Biochemist: A binder for this face of the quinol monooxygenase YgiN, from the Rhizobium/Agrobacterium group, has to cover greasy side chains while accommodating the charged and polar groups scattered among them. How does an 84-residue minibinder manage both?

The target sequence is: MIEAIFAFRAKPGKEDQLREATLAIVEPTRSEEGCIQFVVLEDTDAPGTFFIRETWRDQAALDAHFAQPYLQELVEIHKQILAEPLKQHTLKVYA

The starting binder, our first template, is: SMTEREKIEELIRLVRKALESGDDKEEAAEDFRRAIEDLRDDGILREYARYYAGRISFQALNTGKLNDDDLREFLETLEEQLKQ

Computed backbone of the complex, before any changes:
């Protein structure tokens, strides 16, 4: 099990674009065989700040996700509209 | 044992060699798979370096052909990480 949170924030004025681009990958990602959980969250006090809670069967499943063309397309958008590089937190679950 | 910097520098050398190799990328793919596995086990790769390592590991295991654009992006992210 790979447990992760991805955190990222839009540049000012790019919040709606980032939200739309992020939501566009939800259905295809959840359809990937190794995807156990994929939940997109936005900070209600900071519009344009997002978190994605992800659970993958194993590293090979996450690598396969990273290889998807639709994810590379999103990464190209990130380069233009994120305020900072995306952060990945790989996590241990306690509860 | 190698330091974190030395491990990243070794991976950079492998990336540059693969970009220069042309048709030899099949041997480079196996070298990459092993080097990336070691670095991920140590938790050394961060942010987009981790992302491109994943793409390249998938390519090495499933196609045997490494994508040059992904290798160039990986190189850039590794060099950026060394500056941290």
């Amino acid at each position: 099990m790979i447990e992760a949170i991805f955190a990222f924030r839009a540049k000012p004025g790019k919040e709606d674009q980032l939200r739309e681009a992020t939501l566009a990958i939800v259905e295809p990602t959840r359809s990937e065989e190794g995807c156990i959980q994929f939940v997109v969250l936005e900070d209600t006090d900071a519009p344009g700040t997002f978190f994605i809670r992800e659970t993958w069967r194993d590293q090979a499943a996450l690598d396969a996700h990273f290889a998807q063309p639709y994810l590379q397309e999103l990464v190209e958008i990130h380069k233009q509209i994120l305020a900072e590089p995306l952060k990945q937190h790989t996590l241990k679950v306690y509860a | 044992s190698m330091t974190e910097r030395e491990k990243i520098e070794e991976l950079i050398r492998l990336v540059r060699k693969a970009l220069e190799s042309g048709d030899d990328k099949e041997e480079a793919a196996e070298d990459f798979r092993r080097a990336i596995e070691d670095l991920r086990d140590d938790g050394i790769l961060r942010e987009y370096a981790r992302y491109y390592a994943g793409r390249i590991s998938f390519q090495a295991l499933n196609t045997g052909k490494l994508n040059d654009d992904d290798l160039r992006e990986f190189l850039e992210t590794l060099e950026e990480q060394l500056k941290q």

Structural biologist: It lays its third helix across a mostly helical patch of the target, bordered by a strand. All structures and binding effects we discuss are computed, not measured. Each variant is compared with the template, meaning the best design so far.

Biochemist: Is binding to the target diminished in the R55->M variant?

Structural biologist: Yes, predicted binding is greatly diminished. R55, in the binder's third helix, rests against target F66 and A67 and hydrogen-bonds to their backbone. Methionine is also long but cannot donate those bonds, which may be why the variant finds no reliable placement.

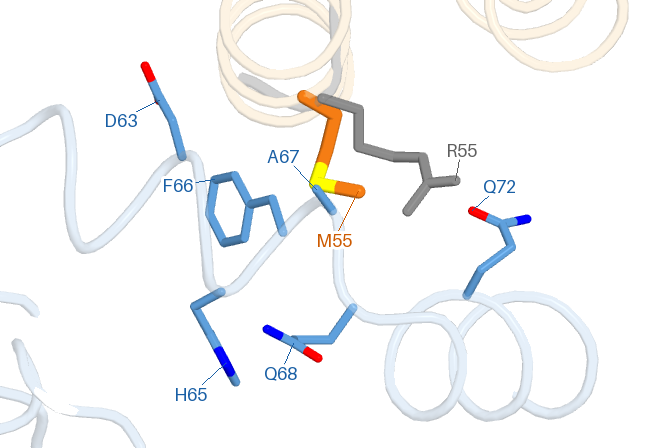
R55->M overlaid on the template's pose, with the old side chain gray, the new one orange and target residues, including F66 and A67, blue. Only one of the repeated predictions is pictured each time, with dashes for its possible hydrogen bonds; some don't hold up in repeat predictions, and the text doesn't count them.

Biochemist: Could S57->E/F58->Y give the binder a tighter hold?

Structural biologist: No, a far looser hold is predicted, with no dependable binding geometry. In the template's third helix, S57 grazes target D63, while F58 lies against target D63, A64 and A67. Glutamate might repel that aspartate, or the added hydroxyl might fit badly; the pair doesn't separate these possibilities.

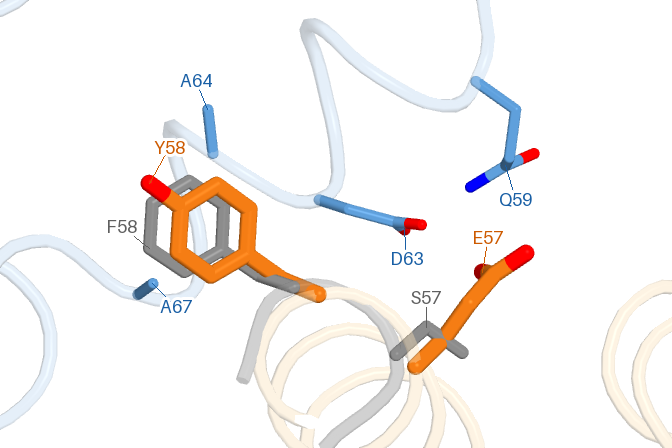
S57->E/F58->Y overlaid on the template's pose, beside target Q59, D63, A64 and A67.

Biochemist: Tell me whether R40->K/Y51->F gains or loses affinity.

Structural biologist: It loses predicted affinity. In the binder's second helix, K40 still touches target Q59 but lacks arginine's salt bridge to target D63. In the third, F51 still meets target F66, L71 and V75 but gives up hydrogen bonds to Q72 and the F66 backbone. Either swap could be responsible.

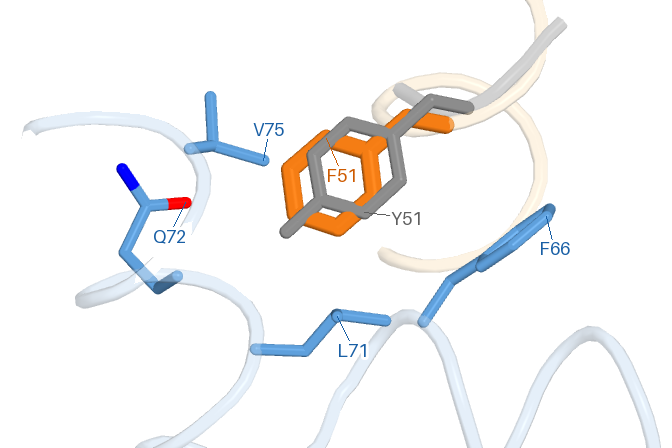
Y51->F among target F66, L71, Q72 and V75.

Biochemist: True or false: Y51->F/R55->A would boost affinity.

Structural biologist: False; computed affinity falls sharply, and the binder has no convincing position. The swaps remove the hydroxyl of binder Y51 and most of R55, both of which bond to the target backbone. The arginine is a plausible suspect, given the methionine result, but it isn't isolated here.

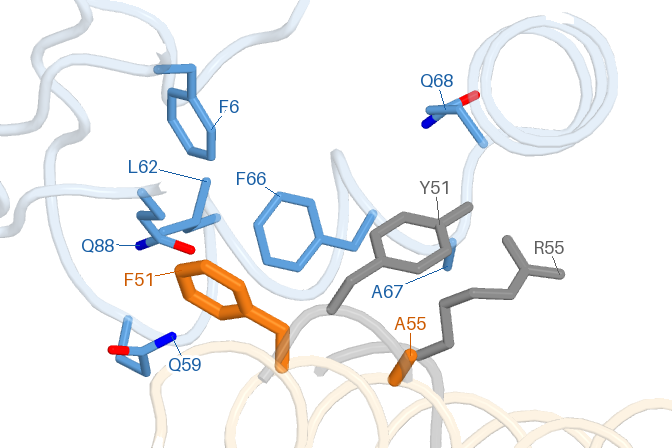
Y51->F/R55->A overlaid on the template's pose, with target residues including F66, A67 and Q68.

Biochemist: Does L61->K leave binding intact?

Structural biologist: Yes, and it improves predicted binding, so this becomes the template. Neither residue at this third-helix position touches the target consistently, and binder Y51 even loses its hydrogen bonds to target Q72 and the F66 backbone. The contacts don't explain the gain.

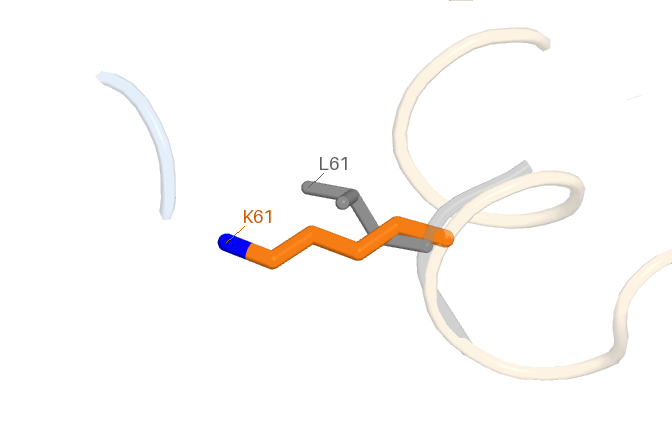
L61->K, with no target residue near enough to be drawn.

Biochemist: Predict the direction in which D70->N shifts affinity.

Structural biologist: Downward; affinity likely drops a long way. D70, in the binder's fourth helix, only brushes target Q72, and asparagine makes no lasting contact. Binder R55 also loses its bond to the target's F66 backbone. Removing the charge may act indirectly, though the cause of so large a loss is unclear.

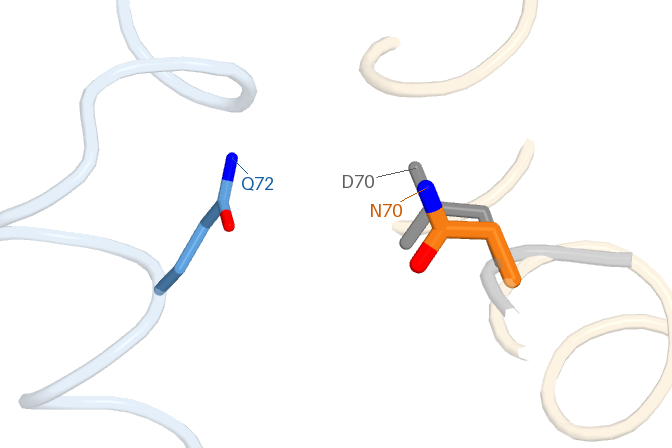
D70->N near target Q72.

Biochemist: Is binding diminished in the E47->K variant?

Structural biologist: Yes, severely in the prediction, which yields no trustworthy complex. E47, in a binder loop, forms a salt bridge with target K87. Lysine would put two positive charges together, probably turning attraction into repulsion.

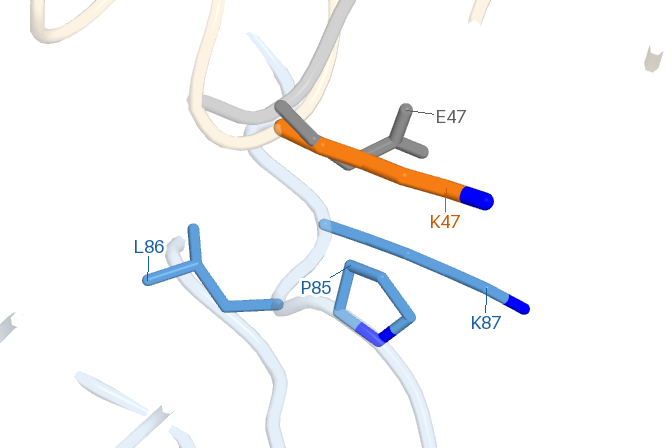
E47->K beside target P85, L86 and K87.

Biochemist: Could R50->Q tighten the binder's hold?

Structural biologist: No, the modelled hold stays similar, and the template keeps arginine. R50, in the binder's third helix, leans on target Q88 and hydrogen-bonds to target T90. Glutamine both touches and bonds to Q88, so one polar contact may stand in for another.

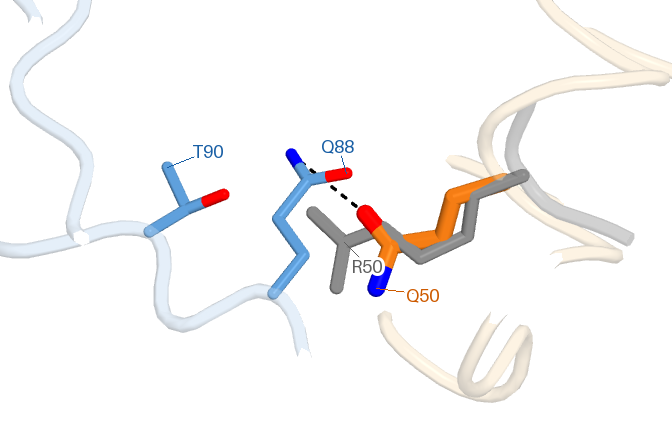
R50->Q beside target Q88 and T90.

Biochemist: Tell me whether the E47->Y variant gains or loses affinity.

Structural biologist: It gains predicted affinity, and Y47 joins K61 in the template. The loop surrenders its salt bridge to target K87, but the ring settles against target F6, F66, L86 and Q88. Covering that largely nonpolar surface seems to outweigh losing both the bridge and binder Y48's contact with target L86.

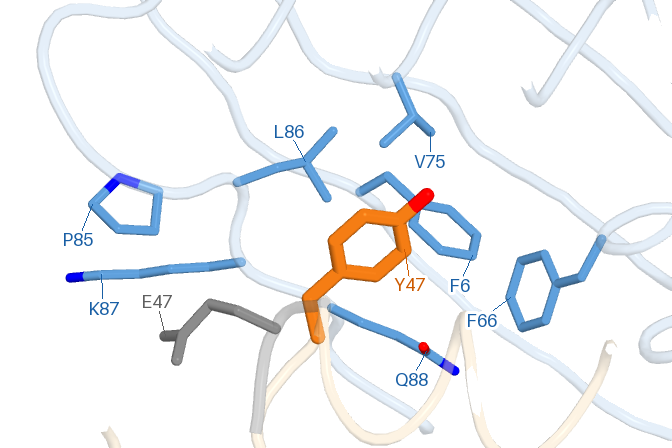
E47->Y with target residues including F6, F66, L86, K87 and Q88.

Biochemist: True or false: Y51->N would raise affinity.

Structural biologist: False; expected affinity goes down steeply. The binder's tyrosine spans target F66, L71 and V75, whereas the short, polar asparagine reaches only F66, presumably leaving the hydrophobic patch poorly covered. Binder Y47 also loses target Q88, and binder R55 its bond to the F66 backbone. New contacts from binder D42 to target T90 and binder Y48 to target K79 apparently cannot compensate.

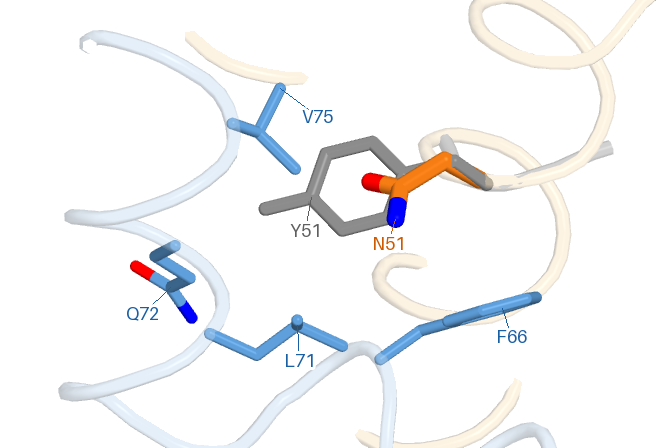
Y51->N facing target F66, L71, Q72 and V75.

Biochemist: Does Y51->S leave binding intact?

Structural biologist: No, it badly impairs modelled binding. Serine likewise keeps target F66 but cannot reach L71 or V75. Binder Y47 trades target Q88 for V75, binder Y48 meets target K79, and binder Y52 bonds to target E76. Despite that rearrangement, a hydroxyl without the ring seems a poor substitute.

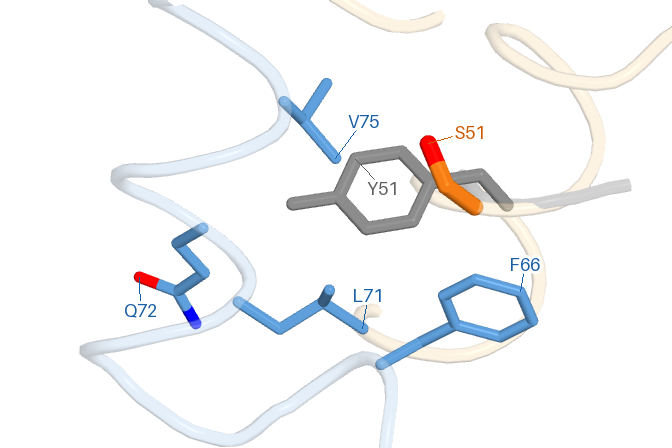
Y51->S facing target F66, L71, Q72 and V75.

Biochemist: Which way would you predict G54->K shifts affinity?

Structural biologist: Downward; it likely drops heavily, and no credible docking emerges. Binder G54 lies on the third helix, just skimming target D63 and F66. Lysine might seem a good partner for the aspartate, but there is probably no room for it where the helices approach so closely.

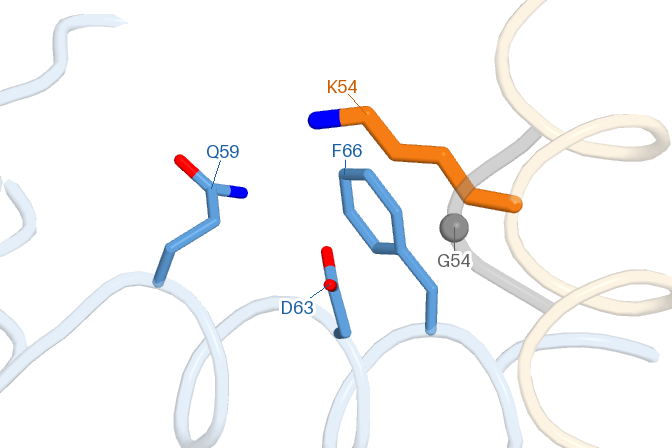
G54->K near target Q59, D63 and F66.

Biochemist: Is binding diminished with Y47->F?

Structural biologist: No, predicted binding is about the same, and the template keeps tyrosine. Phenylalanine retains target F6, F66 and L86 but not Q88, while binder Y51 slips off target L71. That suggests the ring matters more than the hydroxyl at this loop position.

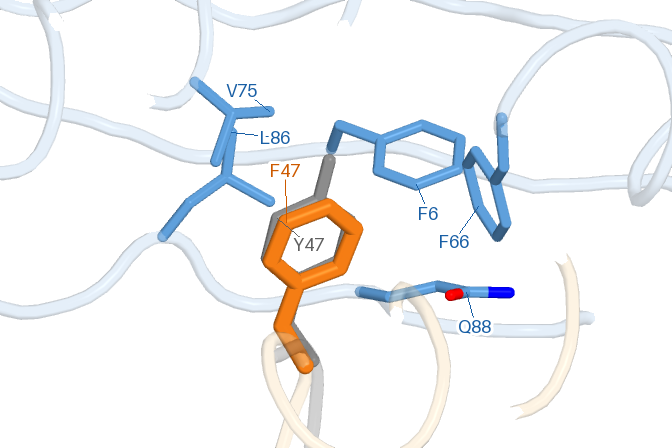
Y47->F with target F6, F66, V75, L86 and Q88.

Biochemist: Could Y51->G give a tighter hold?

Structural biologist: No, the computed hold is much looser, and the binder cannot be placed with confidence. Glycine removes the whole side chain that covers target F66, L71 and V75, and its flexibility may also weaken the binder's helix.

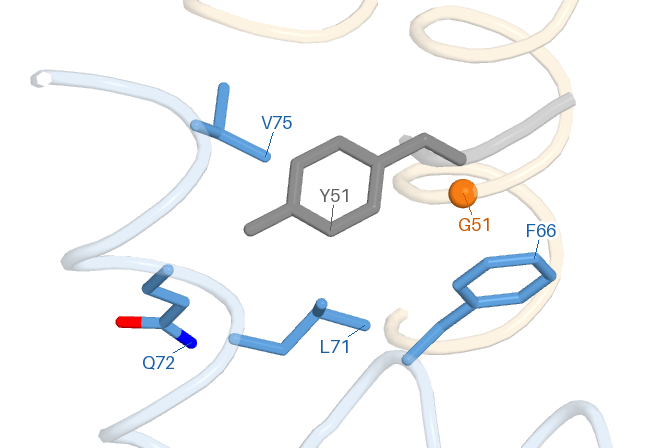
Y51->G opposite target F66, L71, Q72 and V75.

Biochemist: Does the F32->I/Y47->D variant gain or lose affinity?

Structural biologist: It gains affinity in the prediction, and both swaps enter the template. Binder D47 exchanges the ring's packing for a salt bridge with target K87 and a hydrogen bond to the target's Q88 backbone. Binder Y48 regains target L86 and bonds to target H78, and binder Y51 recovers its bond to the target's F66 backbone, although binder Y52 loses one to target K79.

The short acid may suit the strand while leaving its neighbours room. However, position 32 in the binder's second helix changes too. It has no persistent target contact before or after, but it could affect the fold, so neither swap earns the credit alone.

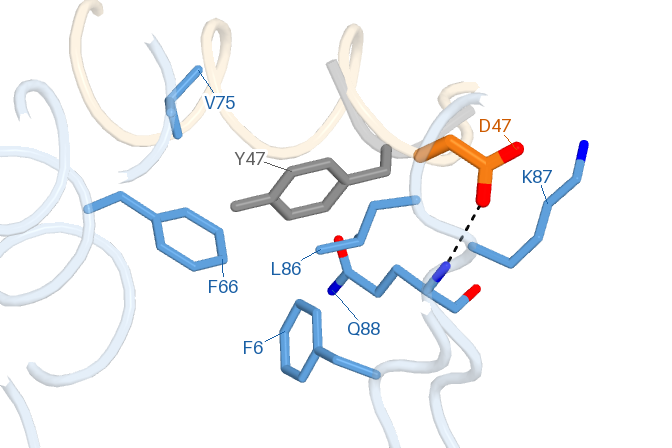
Y47->D with target residues including F66, L86, K87 and Q88.

Biochemist: True or false: on this template, Y51->G would boost affinity.

Structural biologist: False; predicted affinity again plunges, with no well-defined complex. Here binder Y51 covers target F66, L71 and V75 and hydrogen-bonds to the Q72 side chain and the backbone of F66 and Q72. Glycine offers none of this, and the altered loop doesn't appear to make up for it.

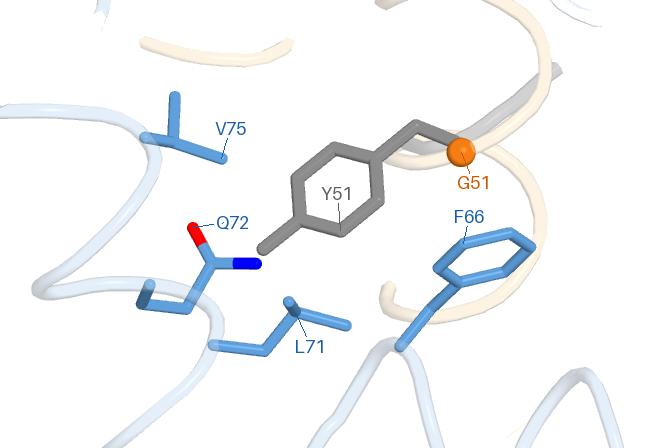
Y51->G beside target F66, L71, Q72 and V75.

Biochemist: Does R50->M leave binding intact?

Structural biologist: Yes, computed binding is essentially untouched, and the template stays. Methionine lies against target Q88 as arginine does, so the charge seems dispensable. Binder R55 gains a hydrogen bond to target Q72, while binder Y51 loses its bonds to target F66 and Q72, suggesting that its packing counts for more than those bonds.

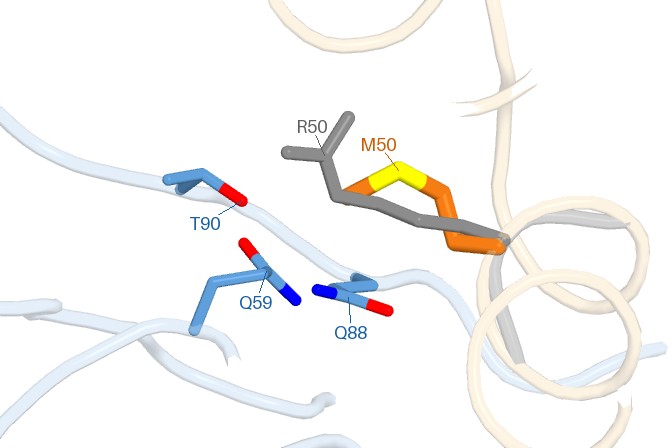
R50->M near target Q59, Q88 and T90.

Biochemist: Predict the direction in which R40->Y/G54->K shifts affinity.

Structural biologist: Downward; affinity likely falls a great deal, and the binder's placement becomes uncertain. Binder R40 touches target Q59 and makes a salt bridge to target D63 that tyrosine cannot form. But G54->K alone is already very damaging on an earlier template, so the tyrosine's share is unknown.

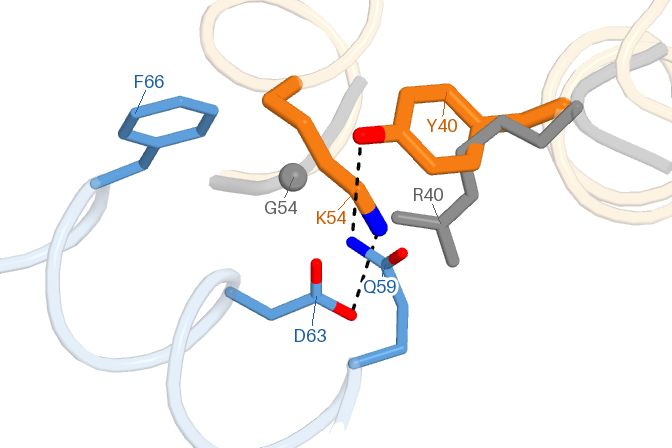
R40->Y/G54->K near target Q59, D63 and F66.

Biochemist: Is binding diminished in the R55->K variant?

Structural biologist: Yes, modelled binding is diminished. Lysine still rests on target F66 and A67 and bonds to target Q72, but arginine's backbone hydrogen bonds disappear. Binder Y52 also loses its contacts with Q72, and binder Y51 its bond to that residue's backbone. Positive charge alone apparently cannot replace arginine's broad array of hydrogen-bond donors.

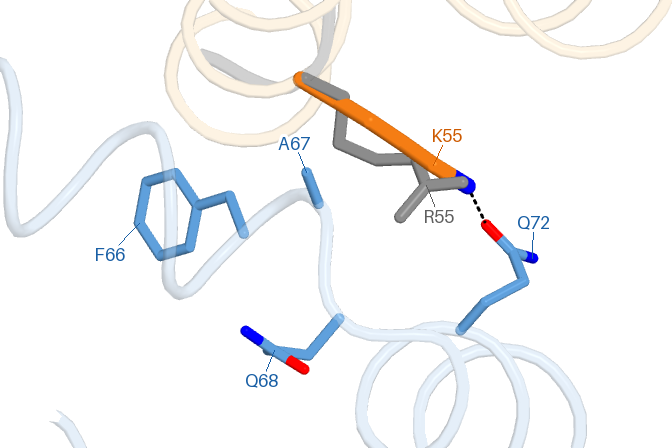
R55->K beside target F66, A67, Q68 and Q72.

Biochemist: Which design comes out best overall?

Structural biologist: The one carrying F32->I/E47->D/L61->K relative to the start. Its predicted binding is far better than the starting binder's, and its interface is modelled with confidence.

Its sequence is: SMTEREKIEELIRLVRKALESGDDKEEAAEDIRRAIEDLRDDGILRDYARYYAGRISFQAKNTGKLNDDDLREFLETLEEQLKQ

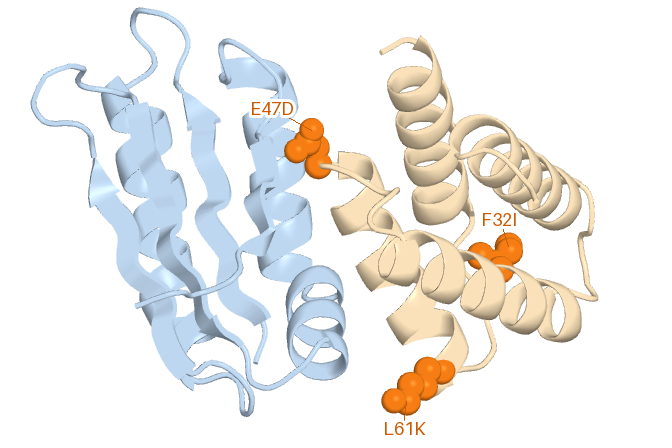
The whole final complex, with the target pale blue, the binder pale orange and the side chains of F32->I/E47->D/L61->K as orange spheres.

Biochemist: So what does this target want from a binder?

Structural biologist: The predictions favor a helix with a large aromatic at binder position 51, tyrosine here, over target F66, L71 and V75. They favor arginine at 55, bonding to the backbone of target F66 and A67, and glycine at 54, where space looks tight. Binder position 47 has two options: an acid facing target K87, or an aromatic ring against target F6, F66 and L86. The best design uses aspartate, together with binder I32 and K61, whose roles the contacts leave unexplained.

Around that core, binder R40 pairs with target D63 and binder F58 covers target A64 and A67, though neither is varied alone. Binder Y48, Y52 and E73 add contacts but go untested, while position 50 accepts arginine, glutamine or methionine. The predictions disfavor small residues at binder position 51, lysine at 47 or 54, methionine or even lysine at 55, and asparagine in place of binder D70.